# Mutations in a nanobody modelled against a Bacillales general stress protein

The target was a general stress protein from Bacillales, possibly a single domain of it. The site lay across several helices and an adjoining strand, and offered both hydrophobic and charged side chains.

Target sequence: MTKRIDVENVVKAKETIEELVREGTHKEDIYVFSHETDLEDKMAEVFGTEEVGMKEQGVLNKIKNIFSKRGDELRDQFEALGLSEQSAREAEEVLDDGRLVIVVTSE

Starting nanobody sequence: QVQLQESGGGLVQAGGSLRLSCKASGIIFGIVFMTWYRQAPGKERELVALISPSGDSDTVDSVKGRFTISRDNVQNTVYLEMNNLKPEDTAVYYCNALNIPLLRSYWGQGTQVTVSS

In silico complex, binder last:
């Protein structure tokens, strides 16, 4: 059963994730969504662990261009994780307000 | 235990065509960006094409008009259609699944494409 938890900011998100893990939720089941403005930090973290020499900026730019063309891309991802259409629309609004959305995928 | 398995590589004459496939398992396919990279001998791995979870795609200029990326979210498979192949397209081609909400990426083992002149 997929759960949605809206949080005010990164500090609250971290606290929520720590509590979920303490209560037995696996980290691989905890998805964190934020507005695209922190996409650069996310991509830098992903590529910072890669062993091959890659230029993350080209990938980042193409991802940013996709989000610019398709504002509902995050909504589709929420639905793929198991949120209803209405919950996915609400989550997108939370992100537009500058808050964060945590999605937990578990049975 | 995420697994990405490329297939469809091989030897082809210049001007020919190949279709690469990458089958994914162990991931929620509908949230990952799927990407093809390639690496020629002595060079860095380079981006070739990228496709979003919803199917929006882009390719690098050097292959634009010749390569097309697509995905089948029912079969959990991404494809690279390569037409009008040139010797400079010779490389090992890798698929990558990028899960931004989990801050993770996953690599396949690669498939060799060799284009003879």
């Amino acid at each position: 059963m997929t759960k949605r938890i809206d949080v005010e900011n990164v500090v609250k998100a971290k606290e929520t994730i720590e509590e979920l893990v303490r209560e037995g939720t696996h980290k691989e089941d905890i998805y964190v969504f934020s507005h695209e403005t922190d996409l650069e930090d996310k991509m830098a973290e992903v590529f910072g662990t890669e062993e091959v020499g890659m230029k993350e900026q080209g990938v980042l730019n193409k991802i940013k261009n996709i989000f610019s063309k398709r504002g509902d891309e995050l909504r589709d991802q929420f639905e793929a994780l198991g949120l209803s259409e209405q919950s996915a629309r609400e989550a997108e609004e939370v992100l537009d307000d500058g808050r964060l959305v945590i999605v937990v995928t578990s049975e | 235990q995420v697994q990405l398995q490329e297939s469809g590589g091989g030897l082809v004459q210049a001007g020919g065509s190949l279709r690469l496939s990458c089958k994914a398992s162990g991931i929620i396919f509908g949230i990952v960006f799927m990407t093809w990279y390639r690496q020629a001998p002595g060079k860095e791995r380079e981006l070739v094409a990228l496709i979003s979870p919803s199917g929006d795609s882009d390719t690098v200029d050097s292959v634009k008009g010749r390569f097309t990326i697509s995905r089948d979210n029912v079969q959990n498979t991404v494809y690279l259609e390569m037409n009008n192949l040139k010797p400079e397209d010779t490389a090992v081609y890798y698929c990558n699944a990028l899960n931004i909400p989990l801050l993770r990426s996953y690599w396949g083992q690669g498939t060799q494409v060799t284009v003879s002149s």

All structures and binding changes were computed, and none was measured in the laboratory. Residues are numbered sequentially along each chain rather than by an antibody scheme. Each variant was built on, and compared with, the best design up to that point, called the template.

## Isoleucine 31 to threonine

Ile31, in the nanobody's first binding loop (CDR1), rested against target Tyr31, Gln77 and Leu81. Predicted affinity improved after its mutation to threonine, and this variant became the template. The smaller, more polar side chain kept Tyr31 and Leu81 but lost Gln77, so the contacts did not explain the gain.

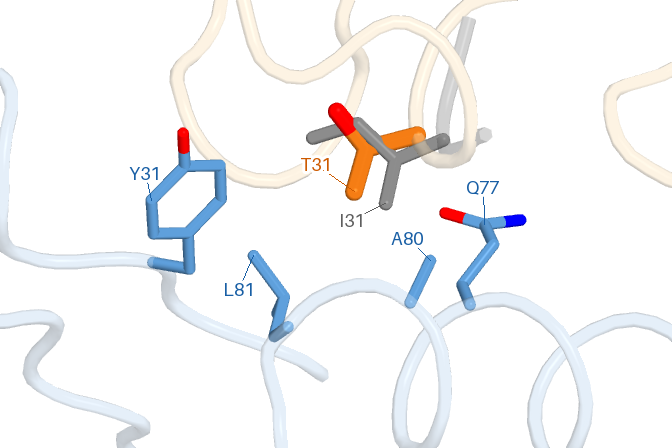
Isoleucine 31 to threonine beside Tyr31, Gln77, Ala80 and Leu81, with the old side chain gray, the new one orange and target residues blue. Throughout, dashed lines are the polar contacts of just the one model drawn; the text goes by what most predictions agree on, which may be fewer bonds.

## Phenylalanine 33 to leucine

Phe33 in CDR1 lay against target Ile63 and Phe67. Our calculations indicated that leucine disfavored complex formation, and it was not retained. Leucine kept both partners, but in CDR2, Ser52 and Asp56 left target Ile66 and Ser54 lost its hydrogen bond to target Arg70. The cost may therefore have been indirect.

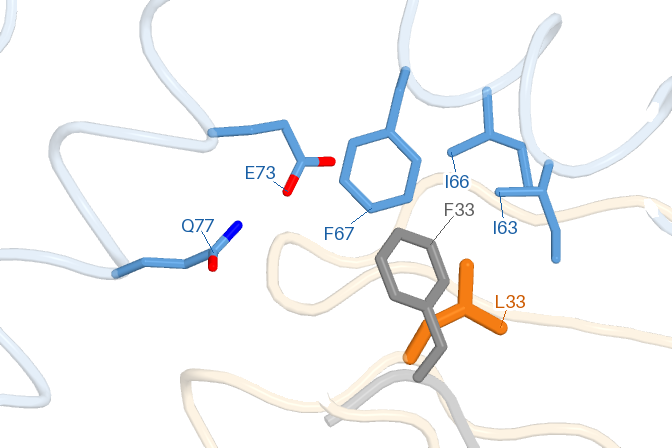
Phenylalanine 33 to leucine, with target Ile63, Ile66, Phe67, Glu73 and Gln77.

## Glycine 30 to lysine

Gly30 in CDR1 only grazed target Gln77 and Ala80. Modelled engagement persisted essentially unchanged with lysine, so the template stood. Lysine reached Ala80, but CDR2 lost hydrogen bonds to target Arg70 and Glu73, perhaps offsetting the added packing.

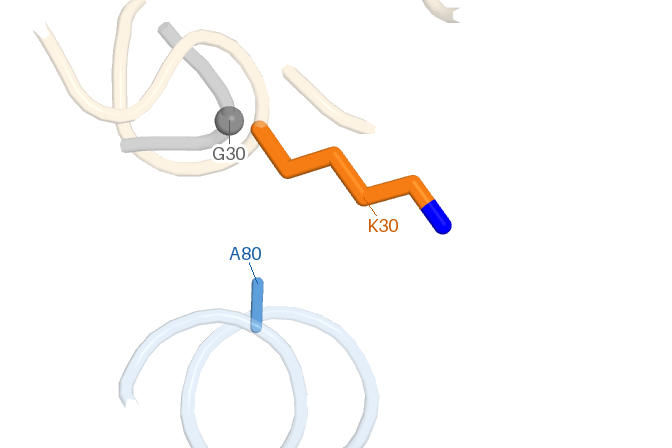
Glycine 30 to lysine, with target Ala80.

## Leucine 98 to tryptophan

Leu98 in CDR3 sat against target Met43, Val46 and Phe47. Grafting tryptophan onto the template greatly loosened its predicted grip, and the variant was discarded. No reliable complex emerged. The bulky indole probably exceeded the space in this hydrophobic patch.

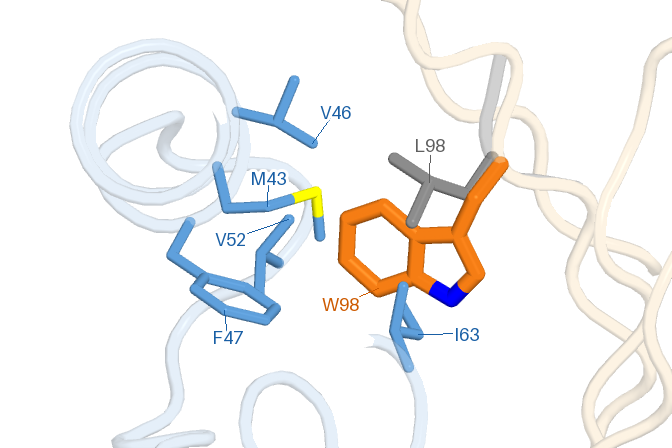
Leucine 98 to tryptophan, with target Met43, Val46, Phe47, Val52 and Ile63.

## Leucine 103 to methionine

Leu103 in CDR3 touched target Lys42 and Val46. The computed effect of methionine on binding was about neutral, and the template was kept. Methionine held Lys42 and exchanged Val46 for Glu45, apparently an even trade.

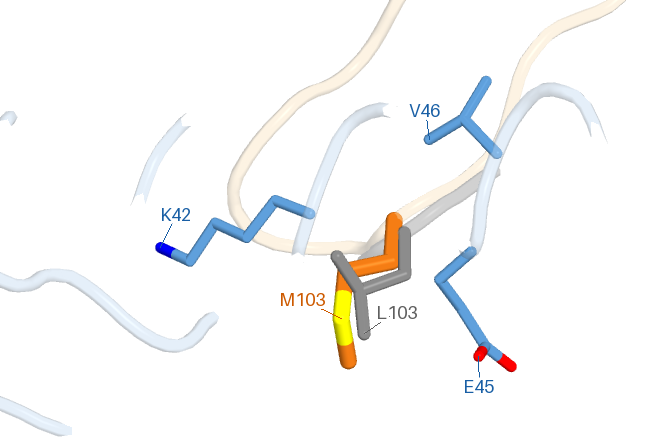
Leucine 103 to methionine, with target Lys42, Glu45 and Val46.

## Glycine 30 to lysine, threonine 31 to leucine, leucine 103 to methionine and serine 105 to glutamine

In the template's CDR1, Gly30 skirted target Gln77 and Ala80, while Thr31 met Tyr31 and Leu81. In CDR3, Leu103 touched target Lys42 and Val46, and Ser105 scarcely reached Val46. Carrying all four mutations, the nanobody was predicted to bind more strongly, and it became the template.

Lys30 made a backbone hydrogen bond with target Gln77, and Leu31 contacted Tyr31, Gln77 and Leu81. Met103 kept only Lys42, while the longer Gln105 lay against Val46 and hydrogen-bonded to its backbone. This variant alone could not assign the gain to any one mutation.

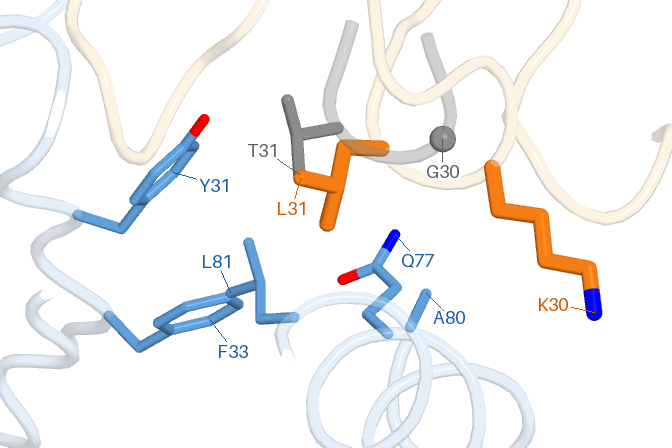
Threonine 31 to leucine and glycine 30 to lysine, with target Tyr31, Phe33, Gln77, Ala80 and Leu81.

## Proline 101 to tryptophan

Pro101 in CDR3 rested on target Tyr31 and Phe33, and its backbone hydrogen-bonded to that of Val32. Predicted affinity fell sharply with tryptophan, which was rejected. Tryptophan preserved these interactions, added packing with target Val32, Lys42 and Leu74, and hydrogen-bonded to Gln77, although nanobody Lys30 lost its own bond to Gln77. Proline's compact, rigid ring may have mattered more than additional contacts.

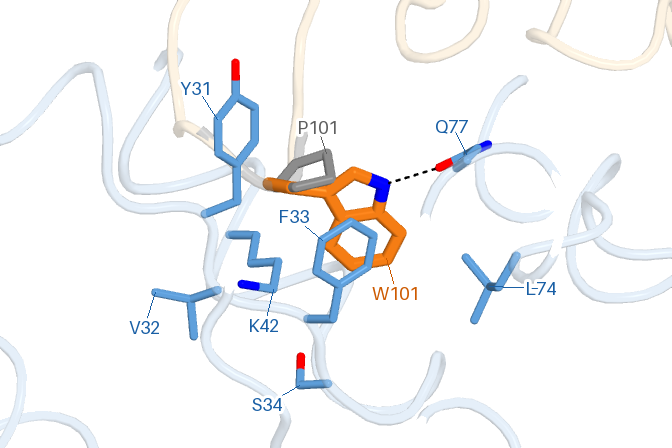
Proline 101 to tryptophan, with target Tyr31, Val32, Phe33, Ser34, Lys42, Leu74 and Gln77.

## Leucine 102 to phenylalanine

Leu102 in CDR3 contacted target Glu28 and Tyr31. Our calculations indicated that phenylalanine strongly disfavored complex formation, and leucine stayed. The variant could not be placed with confidence, possibly because a broad, flat ring fitted poorly beside the target strand.

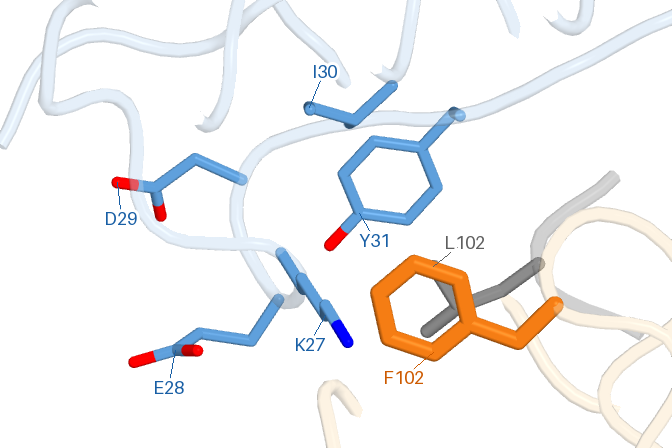
Leucine 102 to phenylalanine, with target Lys27, Glu28, Asp29, Ile30 and Tyr31.

## Methionine 103 to leucine

The template's Met103 touched only target Lys42. Modelled engagement waned on reversion to leucine, so methionine remained. Leucine kept Lys42 and regained Val46, leaving no evident cause in the contacts. Methionine's advantage thus seemed to depend on the mutations introduced with it, since the earlier single exchange had been neutral.

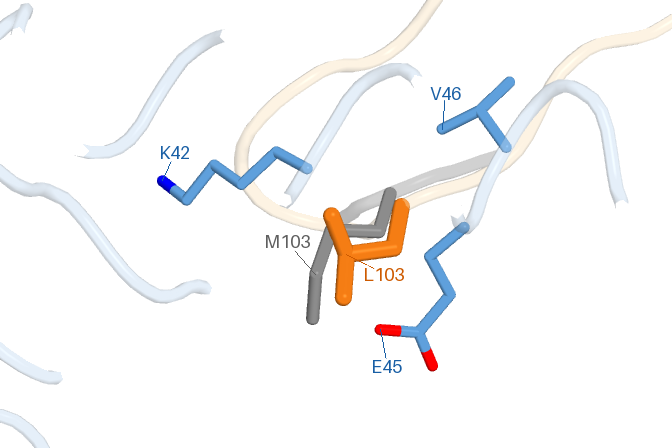
Methionine 103 to leucine, with target Lys42, Glu45 and Val46.

## Phenylalanine 33 to isoleucine

Phe33 of the nanobody now lay against target Ile63 and Ile66. Grafting isoleucine onto the template tightened its predicted grip, and the mutation was carried forward. Ile33 touched only Ile66, but nanobody Leu50 gained target Ile66, Leu98 gained Ile63, and Ser52 hydrogen-bonded to Glu73. Branching close to the backbone may have let these neighbors settle, which leucine had not achieved in an earlier template.

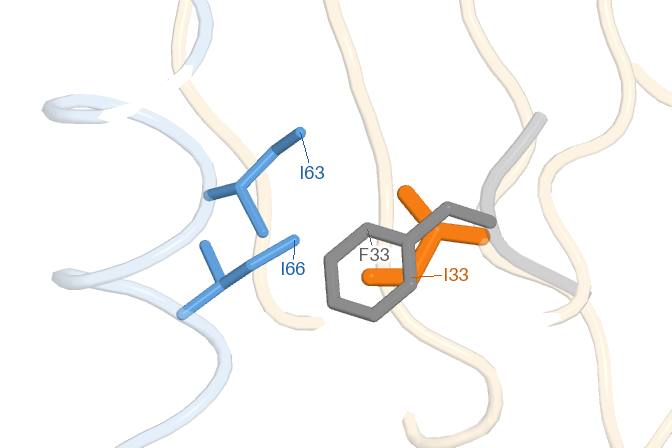
Phenylalanine 33 to isoleucine, with target Ile63 and Ile66.

## Isoleucine 33 to tyrosine

Ile33 contacted target Ile66 alone. The computed effect of tyrosine was a reduction in binding, and isoleucine was kept. Tyrosine reached Ile63 as well, but the bond between nanobody Ser52 and target Glu73 disappeared, again suggesting that this position acted through CDR2.

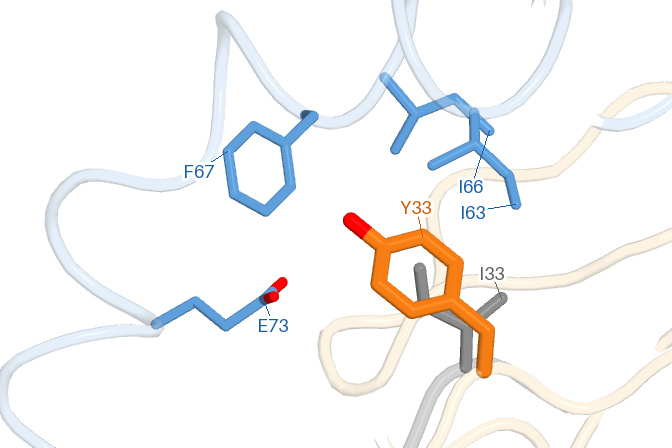
Isoleucine 33 to tyrosine, with target Ile63, Ile66, Phe67 and Glu73.

## Methionine 103 to glutamate

In this template, Met103 lay against target Lys42 and Glu45. Carrying glutamate, the nanobody formed a far weaker predicted interaction and was set aside. Glu103 made a salt bridge with Lys42 but also approached Glu45, and repulsion between the carboxylates probably outweighed the attraction.

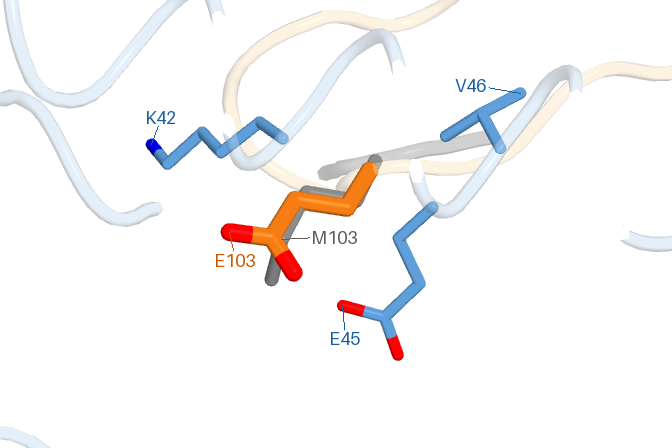
Methionine 103 to glutamate, with target Lys42, Glu45 and Val46.

## Isoleucine 28 to phenylalanine, isoleucine 33 to proline, leucine 98 to arginine and proline 101 to threonine

In CDR1, Ile28 brushed target Tyr31, Ala80 and Leu81, and Ile33 met Ile66. In CDR3, Leu98 contacted target Met43, Val46 and Ile63, while Pro101 held the strand from Tyr31 to Phe33. Predicted affinity was greatly reduced, and none of the mutations was kept. The complex had no dependable geometry. A charge in the hydrophobic patch or altered loop backbones could have been responsible, but these effects were not separable.

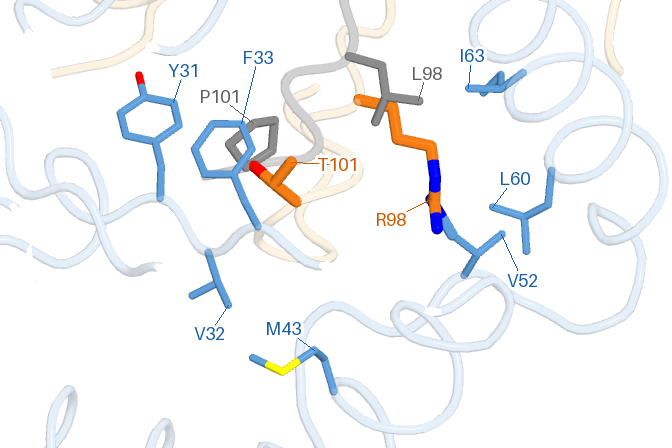
Proline 101 to threonine and leucine 98 to arginine, with target Tyr31, Val32, Phe33, Met43, Val52, Leu60 and Ile63.

## Aspartate 58 to phenylalanine

Asp58 in CDR2 formed a salt bridge with target Lys62. Our calculations indicated that phenylalanine strongly disfavored the complex, and the template stood. The ring touched Lys62 but could not pair with its charge. Nanobody Leu47 and Leu50 also left Lys62, and Ser52 lost its bond to target Glu73, suggesting that the salt bridge had anchored this region.

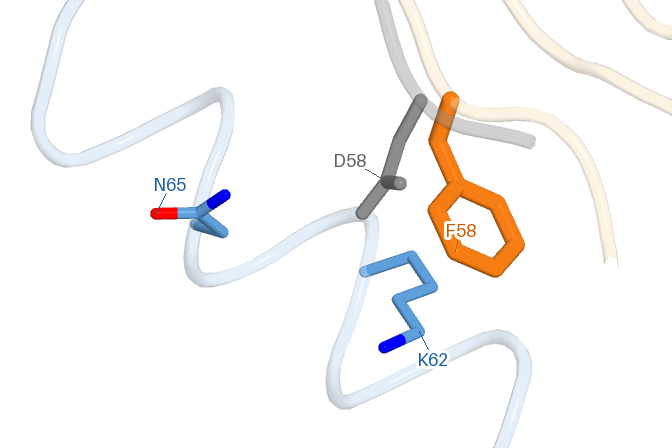
Aspartate 58 to phenylalanine, with target Lys62 and Asn65.

## Methionine 103 to aspartate

Met103 again started against target Lys42 and Glu45. Modelled engagement waned steeply with aspartate, which was not adopted. No trustworthy binding mode was found. As with glutamate, negative charge near Glu45 was a likely cause.

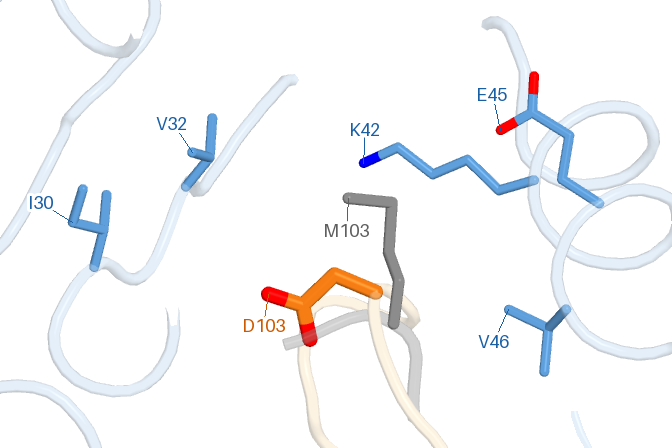
Methionine 103 to aspartate, with target Ile30, Val32, Lys42, Glu45 and Val46.

## Arginine 104 to asparagine

Arg104 in CDR3 formed a salt bridge with target Glu28. Grafting asparagine onto the template loosened its predicted grip, so arginine was retained. The short, neutral amide left Glu28 and only brushed target Val46, so the lost charge pair probably explained the decline.

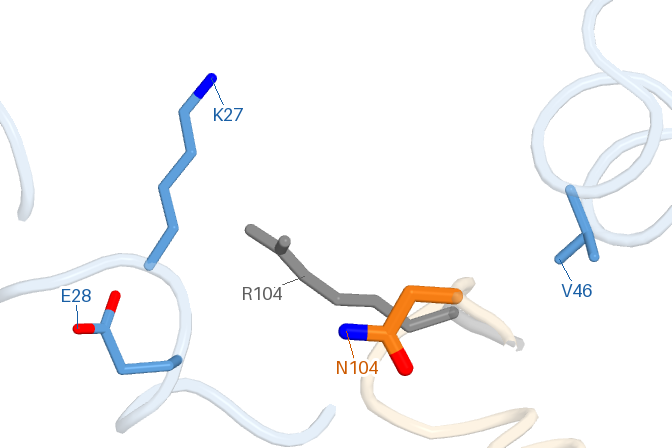
Arginine 104 to asparagine, with target Lys27, Glu28 and Val46.

## Isoleucine 28 to valine, leucine 50 to isoleucine, proline 101 to leucine and leucine 102 to methionine

Nanobody Ile28 lightly touched target Tyr31, Ala80 and Leu81, and Leu50 in CDR2 lay against Lys62 and Ile66. Pro101 held the target strand, and Leu102 met target Glu28 and Tyr31. The computed effect was a large reduction in binding, and the variant was discarded. Its placement was uncertain. Loss of Pro101 would fit the other variants at that position, although any of the four mutations could have contributed.

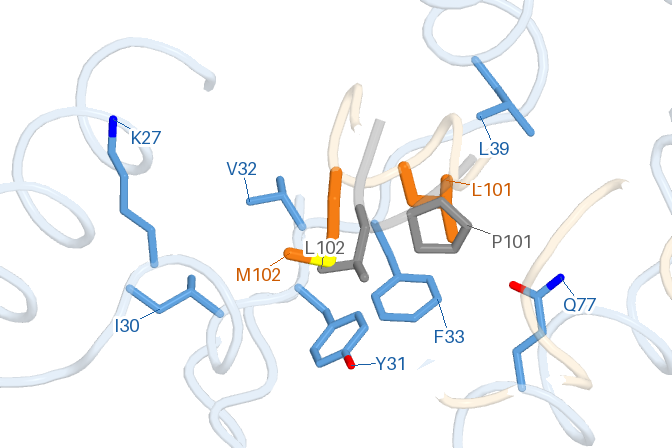
Proline 101 to leucine and leucine 102 to methionine, with target Lys27, Ile30, Tyr31, Val32, Phe33, Leu39 and Gln77.

## The final design

The best design overall arose from phenylalanine 33 to isoleucine and differed from the starting nanobody by Lys30, Leu31, Ile33, Met103 and Gln105. It was predicted to bind far better than the start, with a confidently modelled interface.

Final nanobody sequence: QVQLQESGGGLVQAGGSLRLSCKASGIIFKLVIMTWYRQAPGKERELVALISPSGDSDTVDSVKGRFTISRDNVQNTVYLEMNNLKPEDTAVYYCNALNIPLMRQYWGQGTQVTVSS

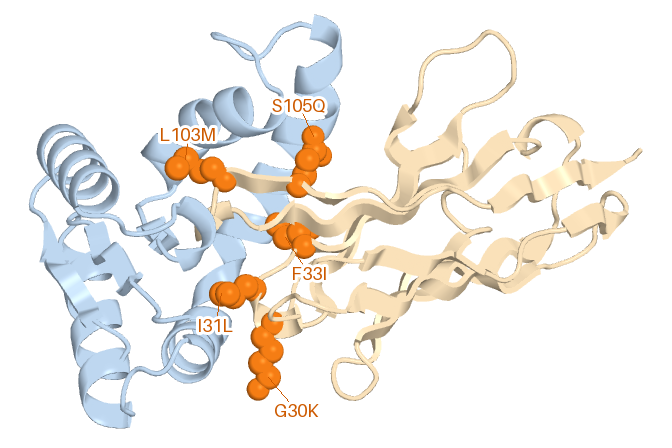
The final complex, with the target pale blue, the nanobody pale orange and side chains that differ from the start as orange spheres.

## What the target wants from a binder

The predictions favored a closely fitted, largely nonpolar CDR3. Leu98 covered target Met43, Val46 and Ile63, while Pro101 and Leu102 lay along the strand around Tyr31. Methionine suited position 103 in the later templates, where an uncharged side chain could sit between target Lys42 and Glu45.

In CDR1, the predictions favored isoleucine at position 33, against target Ile66. Lys30 and Leu31 near target Gln77, and CDR3's Gln105 at Val46, were supported only as part of a combination. Among polar contacts, the models favored nanobody Asp58 opposite target Lys62 and nanobody Arg104 opposite target Glu28, and the final interface also had Ser52 and Ser54 hydrogen-bonded to target Glu73.

The predictions argued against aromatic residues at positions 33, 98, 101 and 102, acids at 103, and removal of the charge at 58 or 104. Added contacts alone were a poor guide to predicted binding.